# Editing a nanobody against a Brevundimonas DUF3108 protein

A lone tryptophan, borne on a helix amid strands and loops, marks the site considered here on a DUF3108 domain-containing protein from Brevundimonas. All structures described are computed, and every effect on binding comes from calculation rather than measurement.

Target sequence: MDTVLTAYLALTFGLIGATEARSDPDGSRLTAGETCYAVEVNGQVLGATRQVVREIEHEGRRAWRIEIHQRLPAMQFEVRDAFLVDRGDLGAIRYESDREASARAPAQSIRISYGEDYLSGSKTVGETVTPIEARLEGSVLEGNLWGLTFSGLDLREGVRHTLPFWHYDKGFGQFSVAVVGDRALETPSGLVDAWILEAGDGSGRTTTYLIAKDDHAELGYSAGPFVQRLGGDCSGFSRSHPELVR

Starting nanobody: AVQLQASGGGFVQPGGSLRLSCAASGFLDNGDAMGWFRQAPGKEREFVSYIFWAIDIPYYADSVKGRFTISRDNSKNTVYLQMNSLRAEDTATYYCAKTSYDLRFGGGGEYEYWGQGTQVTVSS

Structure prediction before any mutation:
């Protein structure tokens, strides 16, 4: 009689520990606006990233249109991305990427449309066009959209998330995200309390993200020597990304 | 697609030196980095070093700082890892990798291509 009660209590205590959360992102946590980040390597500012988030209607669906334009002149690097994702769960609808040619590599463009059970598109490198296609078992996340995807997560101390994605070069994968702490962060607009996230995909490297506790704004990241932080200079960003189909 | 060819491994006594090479065939983007990972038997693969293709900015794991030096030769599409003051714990298969640091999104760089491993054995 007492043995059964003891075993029951031991099992109950074993279930009180931290639990892994598994949920879709919530797109209502994103905020429309424009943000300019500085990009640093080993403390040296190399350029900036302009991020524009707008809510739109696309073919009867509420969606976020996200434009990310990065310019790193010292690296002769410039890329323009546009994402169209579902307003509710951030499920991918369309991805476009245009990377400028450099002295040693041709221009690259990527175009992907995500349907209900199939995705299709192409990757163009110079004159070479490679088709992109895969079957889907429902909505997936865009594997190139990290920080704003994490802004959609339920963030609290000790929580972990696993999020399936599709990526044009790697195919299906999963983001692995853990809230590992918090800190106060100095920003151009003052002191902000931030969650510290460790994020990766199982490749052996992780990226540290800072997400504001109050409004889930993406405050920055670090990945090895690379740091992206608030307070960039986007004054030279005059060209818009080519528009997604409206 | 980029193909990677790693070479230069061997046997060496503690305190000795080796130089690894990794040649790439194919396009290297200005946002790309090339580098080295290693794996000892029964352990997970771990980062060693990388260098950005567009500019000479190296990065090292703490365990190898001051002992290893990474460099590149643009004319040969090749990176080198000079390994000095070698220790028994440096014994591993060394893999060359290309990664695109996703500078746009802060994603941890995806290792897109892996060369064949080259064995480094440090034996006392």
């Amino acid at each position: 009689m007492d043995t059964v009660l003891t075993a029951y209590l031991a099992l109950t205590f074993g279930l009180i520990g931290a639990t892994e959360a598994r949920s879709d992102p919530d797109g209502s946590r994103l905020t429309a606006g424009e943000t300019c980040y500085a990009v640093e390597v080993n403390g040296q500012v190399l350029g900036a990233t302009r991020q524009v988030v707008r809510e739109i209607e696309h073919e009867g669906r509420r969606a976020w249109r996200i434009e990310i334009h990065q310019r790193l002149p010292a690296m002769q690097f410039e890329v323009r991305d546009a994402f169209l994702v579902d307003r509710g769960d951030l499920g991918a609808i369309r991805y476009e990427s245009d990377r400028e040619a450099s002295a040693r590599a041709p221009a690259q463009s990527i175009r992907i449309s995500y349907g209900e059970d199939y995705l299709s598109g192409s990757k163009t490198v110079g004159e070479t066009v490679t088709p992109i296609e895969a079957r889907l078992e429902g909505s997936v996340l865009e594997g190139n959209l990290w920080g704003l995807t994490f802004s959609g997560l339920d963030l609290r101390e000790g929580v972990r998330h696993t999020l399936p994605f599709w990526h044009y070069d790697k195919g299906f994968g999963q983001f692995s995200v853990a809230v590992v702490g918090d800190r106060a962060l100095e920003t151009p607009s003052g002191l902000v309390d931030a969650w510290i996230l460790e994020a990766g995909d199982g490749s052996g490297r992780t990226t540290t993200y800072l997400i504001a506790k109050d409004d889930h704004a993406e405050l920055g990241y670090s990945a090895g020597p690379f740091v992206q932080r608030l307070g960039g200079d986007c004054s030279g960003f005059s060209r818009s990304h080519p528009e997604l189909v409206r | 697609a980029v193909q990677l060819q790693a070479s230069g491994g061997g046997f060496v006594q503690p305190g000795g030196s080796l130089r690894l090479s990794c040649a790439a065939s194919g396009f290297l983007d200005n946002g790309d980095a090339m580098g080295w990972f290693r794996q000892a038997p029964g352990k997970e693969r771990e980062f060693v070093s990388y260098i950005f293709w567009a500019i000479d900015i190296p990065y090292y794991a703490d365990s190898v700082k001051g002992r290893f030096t990474i460099s590149r030769d643009n004319s040969k599409n090749t990176v080198y890892l000079q390994m000095n003051s070698l220790r028994a714990e440096d014994t591993a298969t060394y893999y060359c990798a290309k990664t695109s640091y996703d500078l746009r999104f802060g994603g941890g760089g995806e290792y897109e291509y892996w060369g064949q491993g080259t064995q480094v054995t440090v034996s006392s």

Numbering is sequential along each chain and follows no antibody scheme. Each design is compared with the working design, the best so far.

## Gly109 to Leu

Binder Gly109, in CDR3, grazes target Ser203 and Arg205. With leucine here, predicted binding is essentially unchanged, and glycine stays. The larger side chain only brushes target Arg205, Ala223 and Phe226, apparently burying little surface.

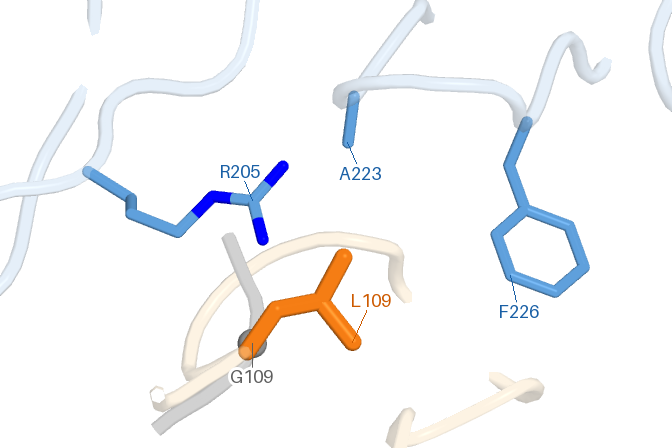
Gly109 to Leu, with the old residue gray, the new one orange and target Arg205, Ala223 and Phe226 blue. These views use one predicted model apiece and draw its polar contacts as dashes; a bond that most other predictions lack is treated as absent in the text.

## Phe27 to Met

In CDR1, binder Phe27 rests against target Ala105, Pro106 and Val125. Methionine ranks about level and is not adopted. It merely skims target Arg104 and Pro106, which suggests that the ring's packing contributes little.

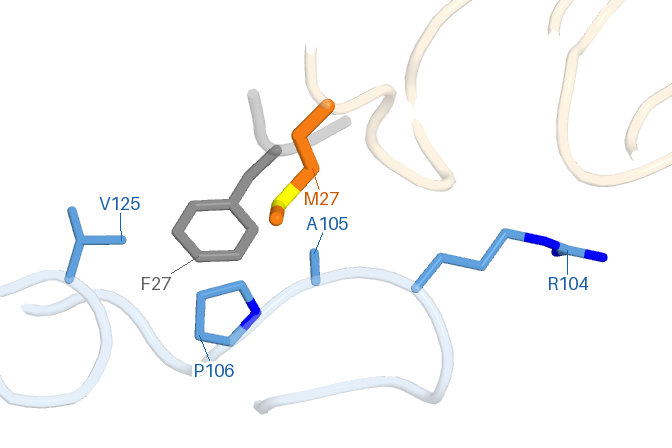
Phe27 to Met beside target Arg104, Ala105, Pro106 and Val125.

## Gly31 to Leu

Binder Gly31, also in CDR1, lightly touches target Met75 and Phe77. Leucine comes out far ahead in the prediction and enters the working design. It packs against both residues, probably filling a hydrophobic space that glycine leaves open.

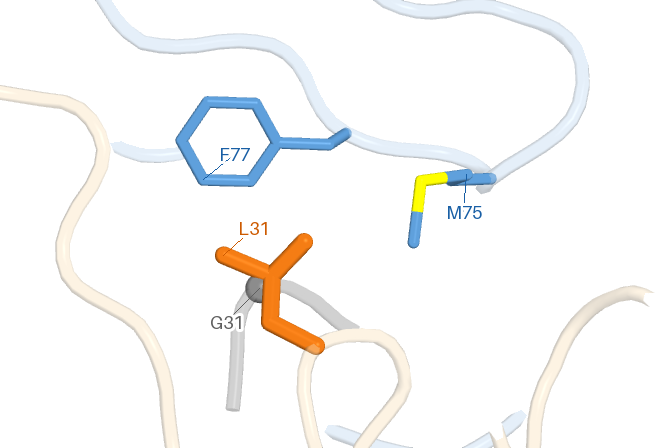
Gly31 to Leu beside target Met75 and Phe77.

## Asp29 to Val and Asn30 to Met

Binder Asp29 forms a salt bridge with target Arg99, while its neighbour Asn30 hydrogen-bonds to target Ser102 and the backbone of Met75 and Gln76. With valine and methionine in their places, predicted binding is much weaker, and both edits are dropped.

Val29 grazes target Arg104 and Ala105, and Met30 lies against target Gln76 and Arg104. Losing the salt bridge is a plausible cause, but the effects of the two edits cannot be separated.

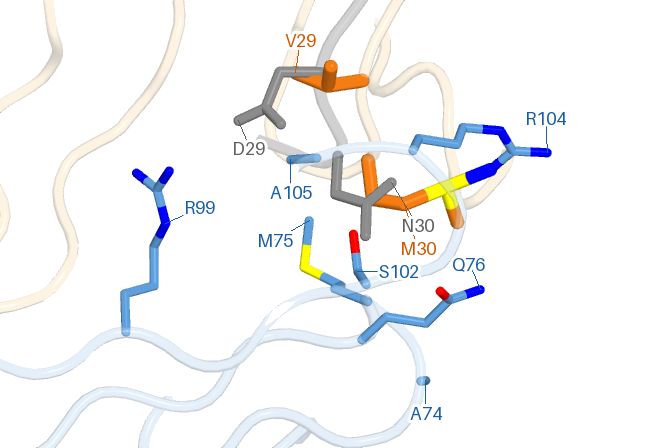
Asp29 to Val and Asn30 to Met near target Met75, Gln76, Arg99, Ser102 and Arg104.

## Leu31 to Asn

Binder Leu31 covers target Met75 and Phe77. Asparagine scores below it, so leucine remains. The amide keeps the packing with Phe77 but loses that with Met75. As the two side chains are similar in size, this patch seems to reward hydrophobicity as well as volume.

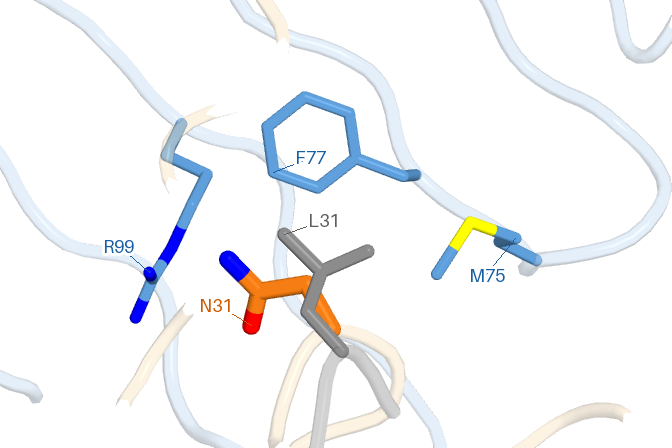
Leu31 to Asn near target Met75, Phe77 and Arg99.

## Asn30 to Pro and Gly107 to Ile

Binder Asn30 hydrogen-bonds to target Met75, Gln76 and Ser102, while Gly107 in CDR3 just reaches target Ala223. Substituting proline and isoleucine leaves the prediction about where it was, and the working design stands.

Pro30 makes only glancing contacts, whereas Ile107 settles against target Trp146 and Arg205. New packing may offset the lost hydrogen bonds.

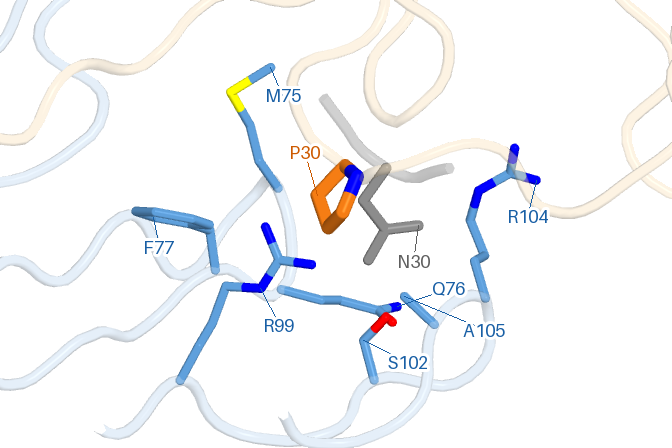
Asn30 to Pro near target Met75, Gln76, Phe77 and Ser102.

## Phe52 to Trp

In CDR2, binder Phe52 sits among target Val41, Met75, Pro225 and Phe226. Tryptophan is expected to hurt badly and is rejected. It retains most of these partners but loses Val41, and binder Ile57 parts from target Asn42. The larger ring probably fits this hydrophobic pocket poorly.

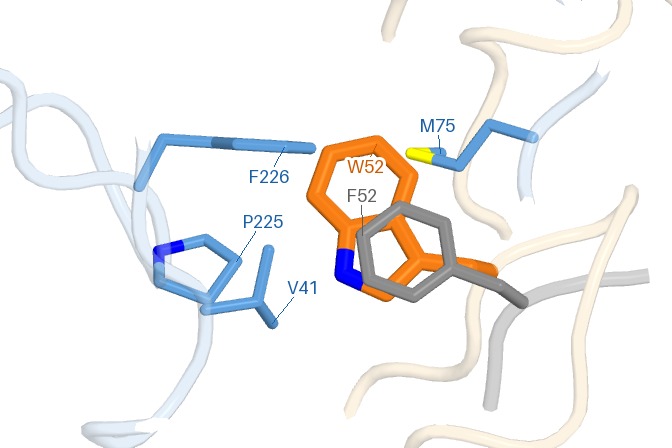
Phe52 to Trp among target Val41, Met75, Pro225 and Phe226.

## Gly106 to Pro

Binder Gly106, in CDR3, has faint contacts with target Thr207, Tyr209, Tyr221 and Ala223. The proline design ranks higher and becomes the working design.

The new ring packs against target Trp146, Phe175, Thr207 and Tyr209, and binder Phe105 gains contact with target Phe165 and His167. Proline likely supplies a nonpolar surface for these aromatic surroundings and may also stiffen the loop.

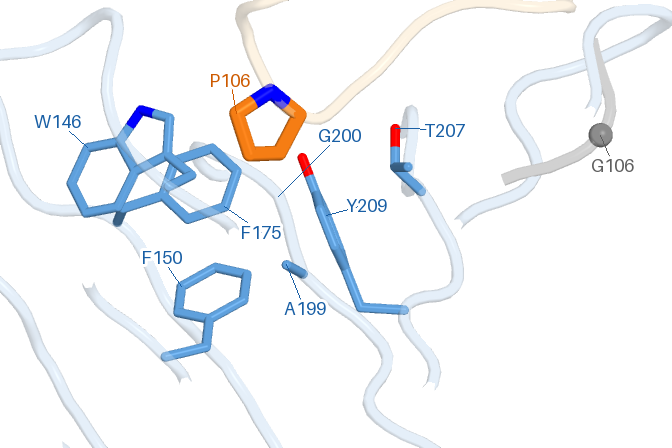
Gly106 to Pro, with the old binder overlaid on the new pose, near target Trp146, Phe175, Thr207 and Tyr209.

## Tyr59 to His

Binder Tyr59, in CDR2, hardly reaches target Asn42. Histidine makes no appreciable difference to predicted binding, so tyrosine is retained. Although histidine lies more snugly against Asn42, that contact appears to matter little.

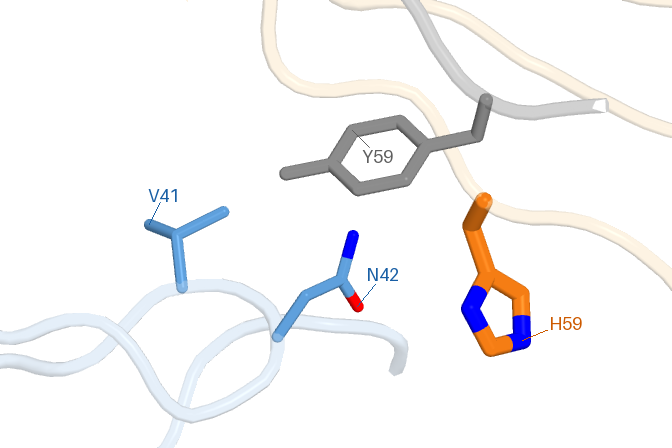
Tyr59 to His beside target Val41 and Asn42.

## Arg104 to Tyr

The binder's own Arg104, in CDR3, lies along target Ile68, Gln70 and Asn144 and forms a salt bridge with target Asp81. Tyrosine falls far behind in the prediction and is discarded.

It only brushes target Gln70, Val79 and Asn144, and binder Phe105 and Pro106 each lose some packing. A neutral ring cannot replace the charge pair, which may also help seat the loop.

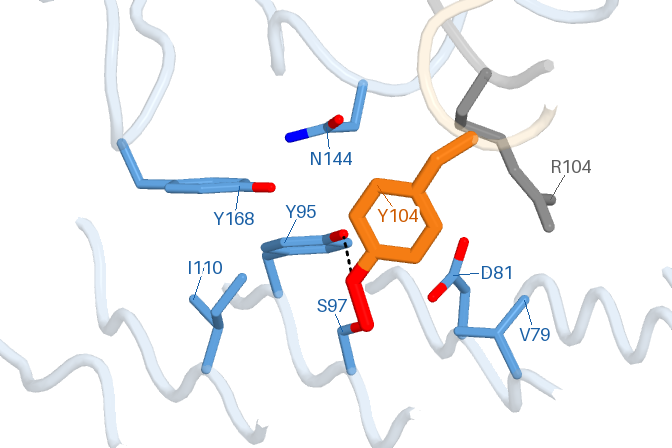
Arg104 to Tyr near target Val79, Asp81 and Asn144.

## Asn30 to Pro and Gly107 to Ile, alongside Pro106

This pair of edits now meets a binder carrying Pro106. Here binder Asn30 hydrogen-bonds to target Arg99 and the Met75 backbone, and the backbone of Gly107 bonds to target Thr207. Predicted binding is stronger with the pair, and both edits are carried forward.

Pro30 rests on target Gln76 and Phe77, and Ile107 on target Trp146, Gly200, Asp201 and Arg205. Binder Leu28 also gains packing and a backbone hydrogen bond with target Arg104. Since the pair was neutral earlier, Pro106 probably shifts the pose to accommodate it, although neither edit can be credited alone.

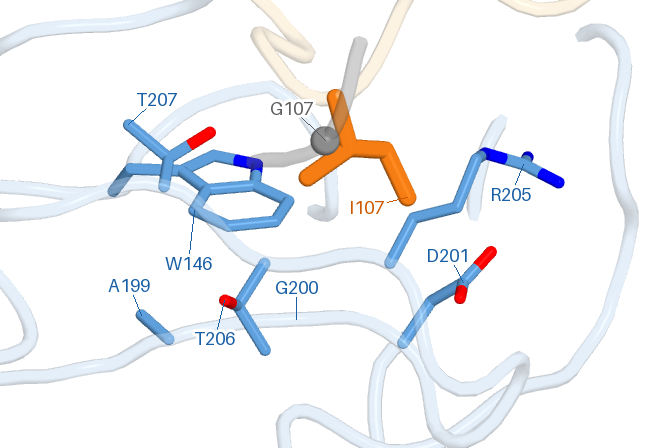
Gly107 to Ile near target Trp146, Gly200, Asp201 and Arg205.

## Ile55 to Val and Gly109 to Ser

Binder Ile55, in CDR2, contacts target Leu46, Ala74 and Met75, while Gly109 now has no consistent partner. The design with valine and serine scores about level and is set aside. Val55 packs against Met75 alone and Ser109 grazes target Arg205, changes that seem minor or may cancel.

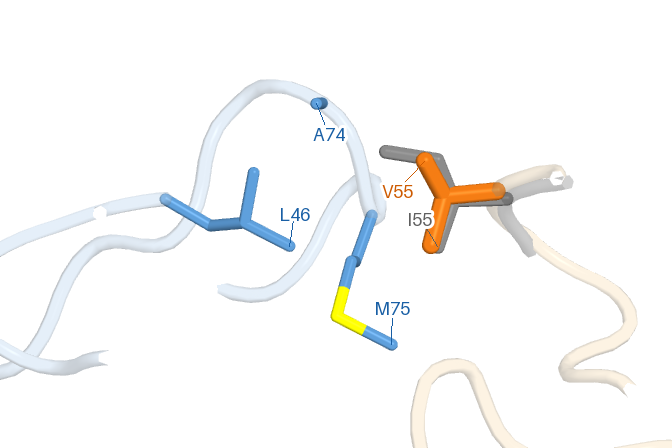
Ile55 to Val beside target Leu46, Ala74 and Met75.

## Phe52 to Val

Binder Phe52 still occupies the pocket of target Val41, Met75, Pro225 and Phe226. Valine ranks far lower, so phenylalanine stays.

The short side chain scarcely reaches Val41 and Met75, and binder Leu28 and Pro30 lose contacts too. Taken with the tryptophan result, this suggests a pocket sized for a single aromatic ring.

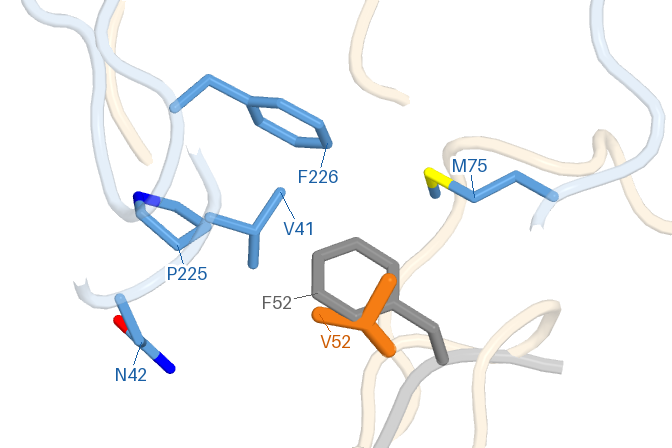
Phe52 to Val among target Val41, Asn42, Met75, Pro225 and Phe226.

## Ile55 to Val

Binder Ile55, lying against target Leu46, Ala74 and Met75, is now shortened on its own. The prediction hardly moves, and isoleucine is kept. Valine holds Ala74 and Met75, so reaching Leu46 appears dispensable.

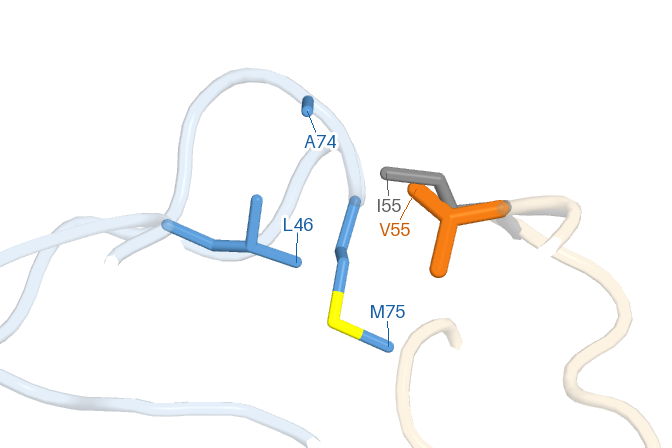
Ile55 to Val with target Leu46, Ala74 and Met75.

## Gly109 to Ser

Binder Gly109, which lacks a steady target contact, becomes serine. The edit is expected neither to help nor to hurt and is not retained. Like leucine before it, serine only skims target Arg205, consistent with a position at the rim of the interface.

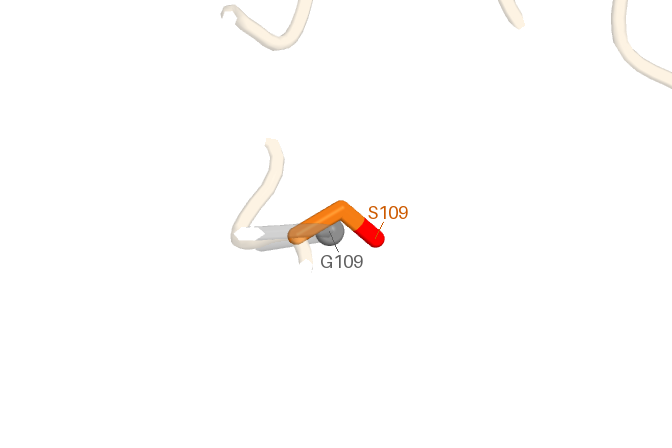
Gly109 to Ser, with no target residue near enough to be drawn.

## What the target wants from a binder

The best design combines Asn30 to Pro, Gly31 to Leu, Gly106 to Pro and Gly107 to Ile. Its predicted binding is far stronger than that of the starting nanobody, and its interface is modelled with moderate confidence.

Final sequence: AVQLQASGGGFVQPGGSLRLSCAASGFLDPLDAMGWFRQAPGKEREFVSYIFWAIDIPYYADSVKGRFTISRDNSKNTVYLQMNSLRAEDTATYYCAKTSYDLRFPIGGEYEYWGQGTQVTVSS

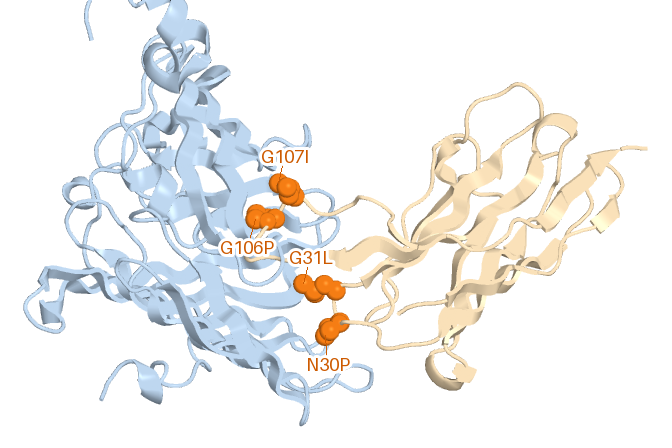
The whole final complex, with the target pale blue, the binder pale orange and the side chains that differ from the start as orange spheres.

The predictions favor filling two hydrophobic regions. Around target Met75, Phe77 and Phe226, they prefer leucine at binder position 31 and phenylalanine at 52. Around target Trp146, where binder Phe105 also packs, they prefer proline at 106. Once that proline is present, they also favor isoleucine at 107 together with proline at 30 in CDR1.

They likewise favor keeping binder Arg104 beside target Asp81 and, less certainly, binder Asp29 paired with target Arg99. The changes to avoid are glycine or a polar residue at 31, a larger or much smaller side chain at 52, a neutral aromatic at 104, and the valine and methionine pair at 29 and 30. Binder positions 27, 55, 59 and 109 tolerate the edits tried but show no predicted gain from them.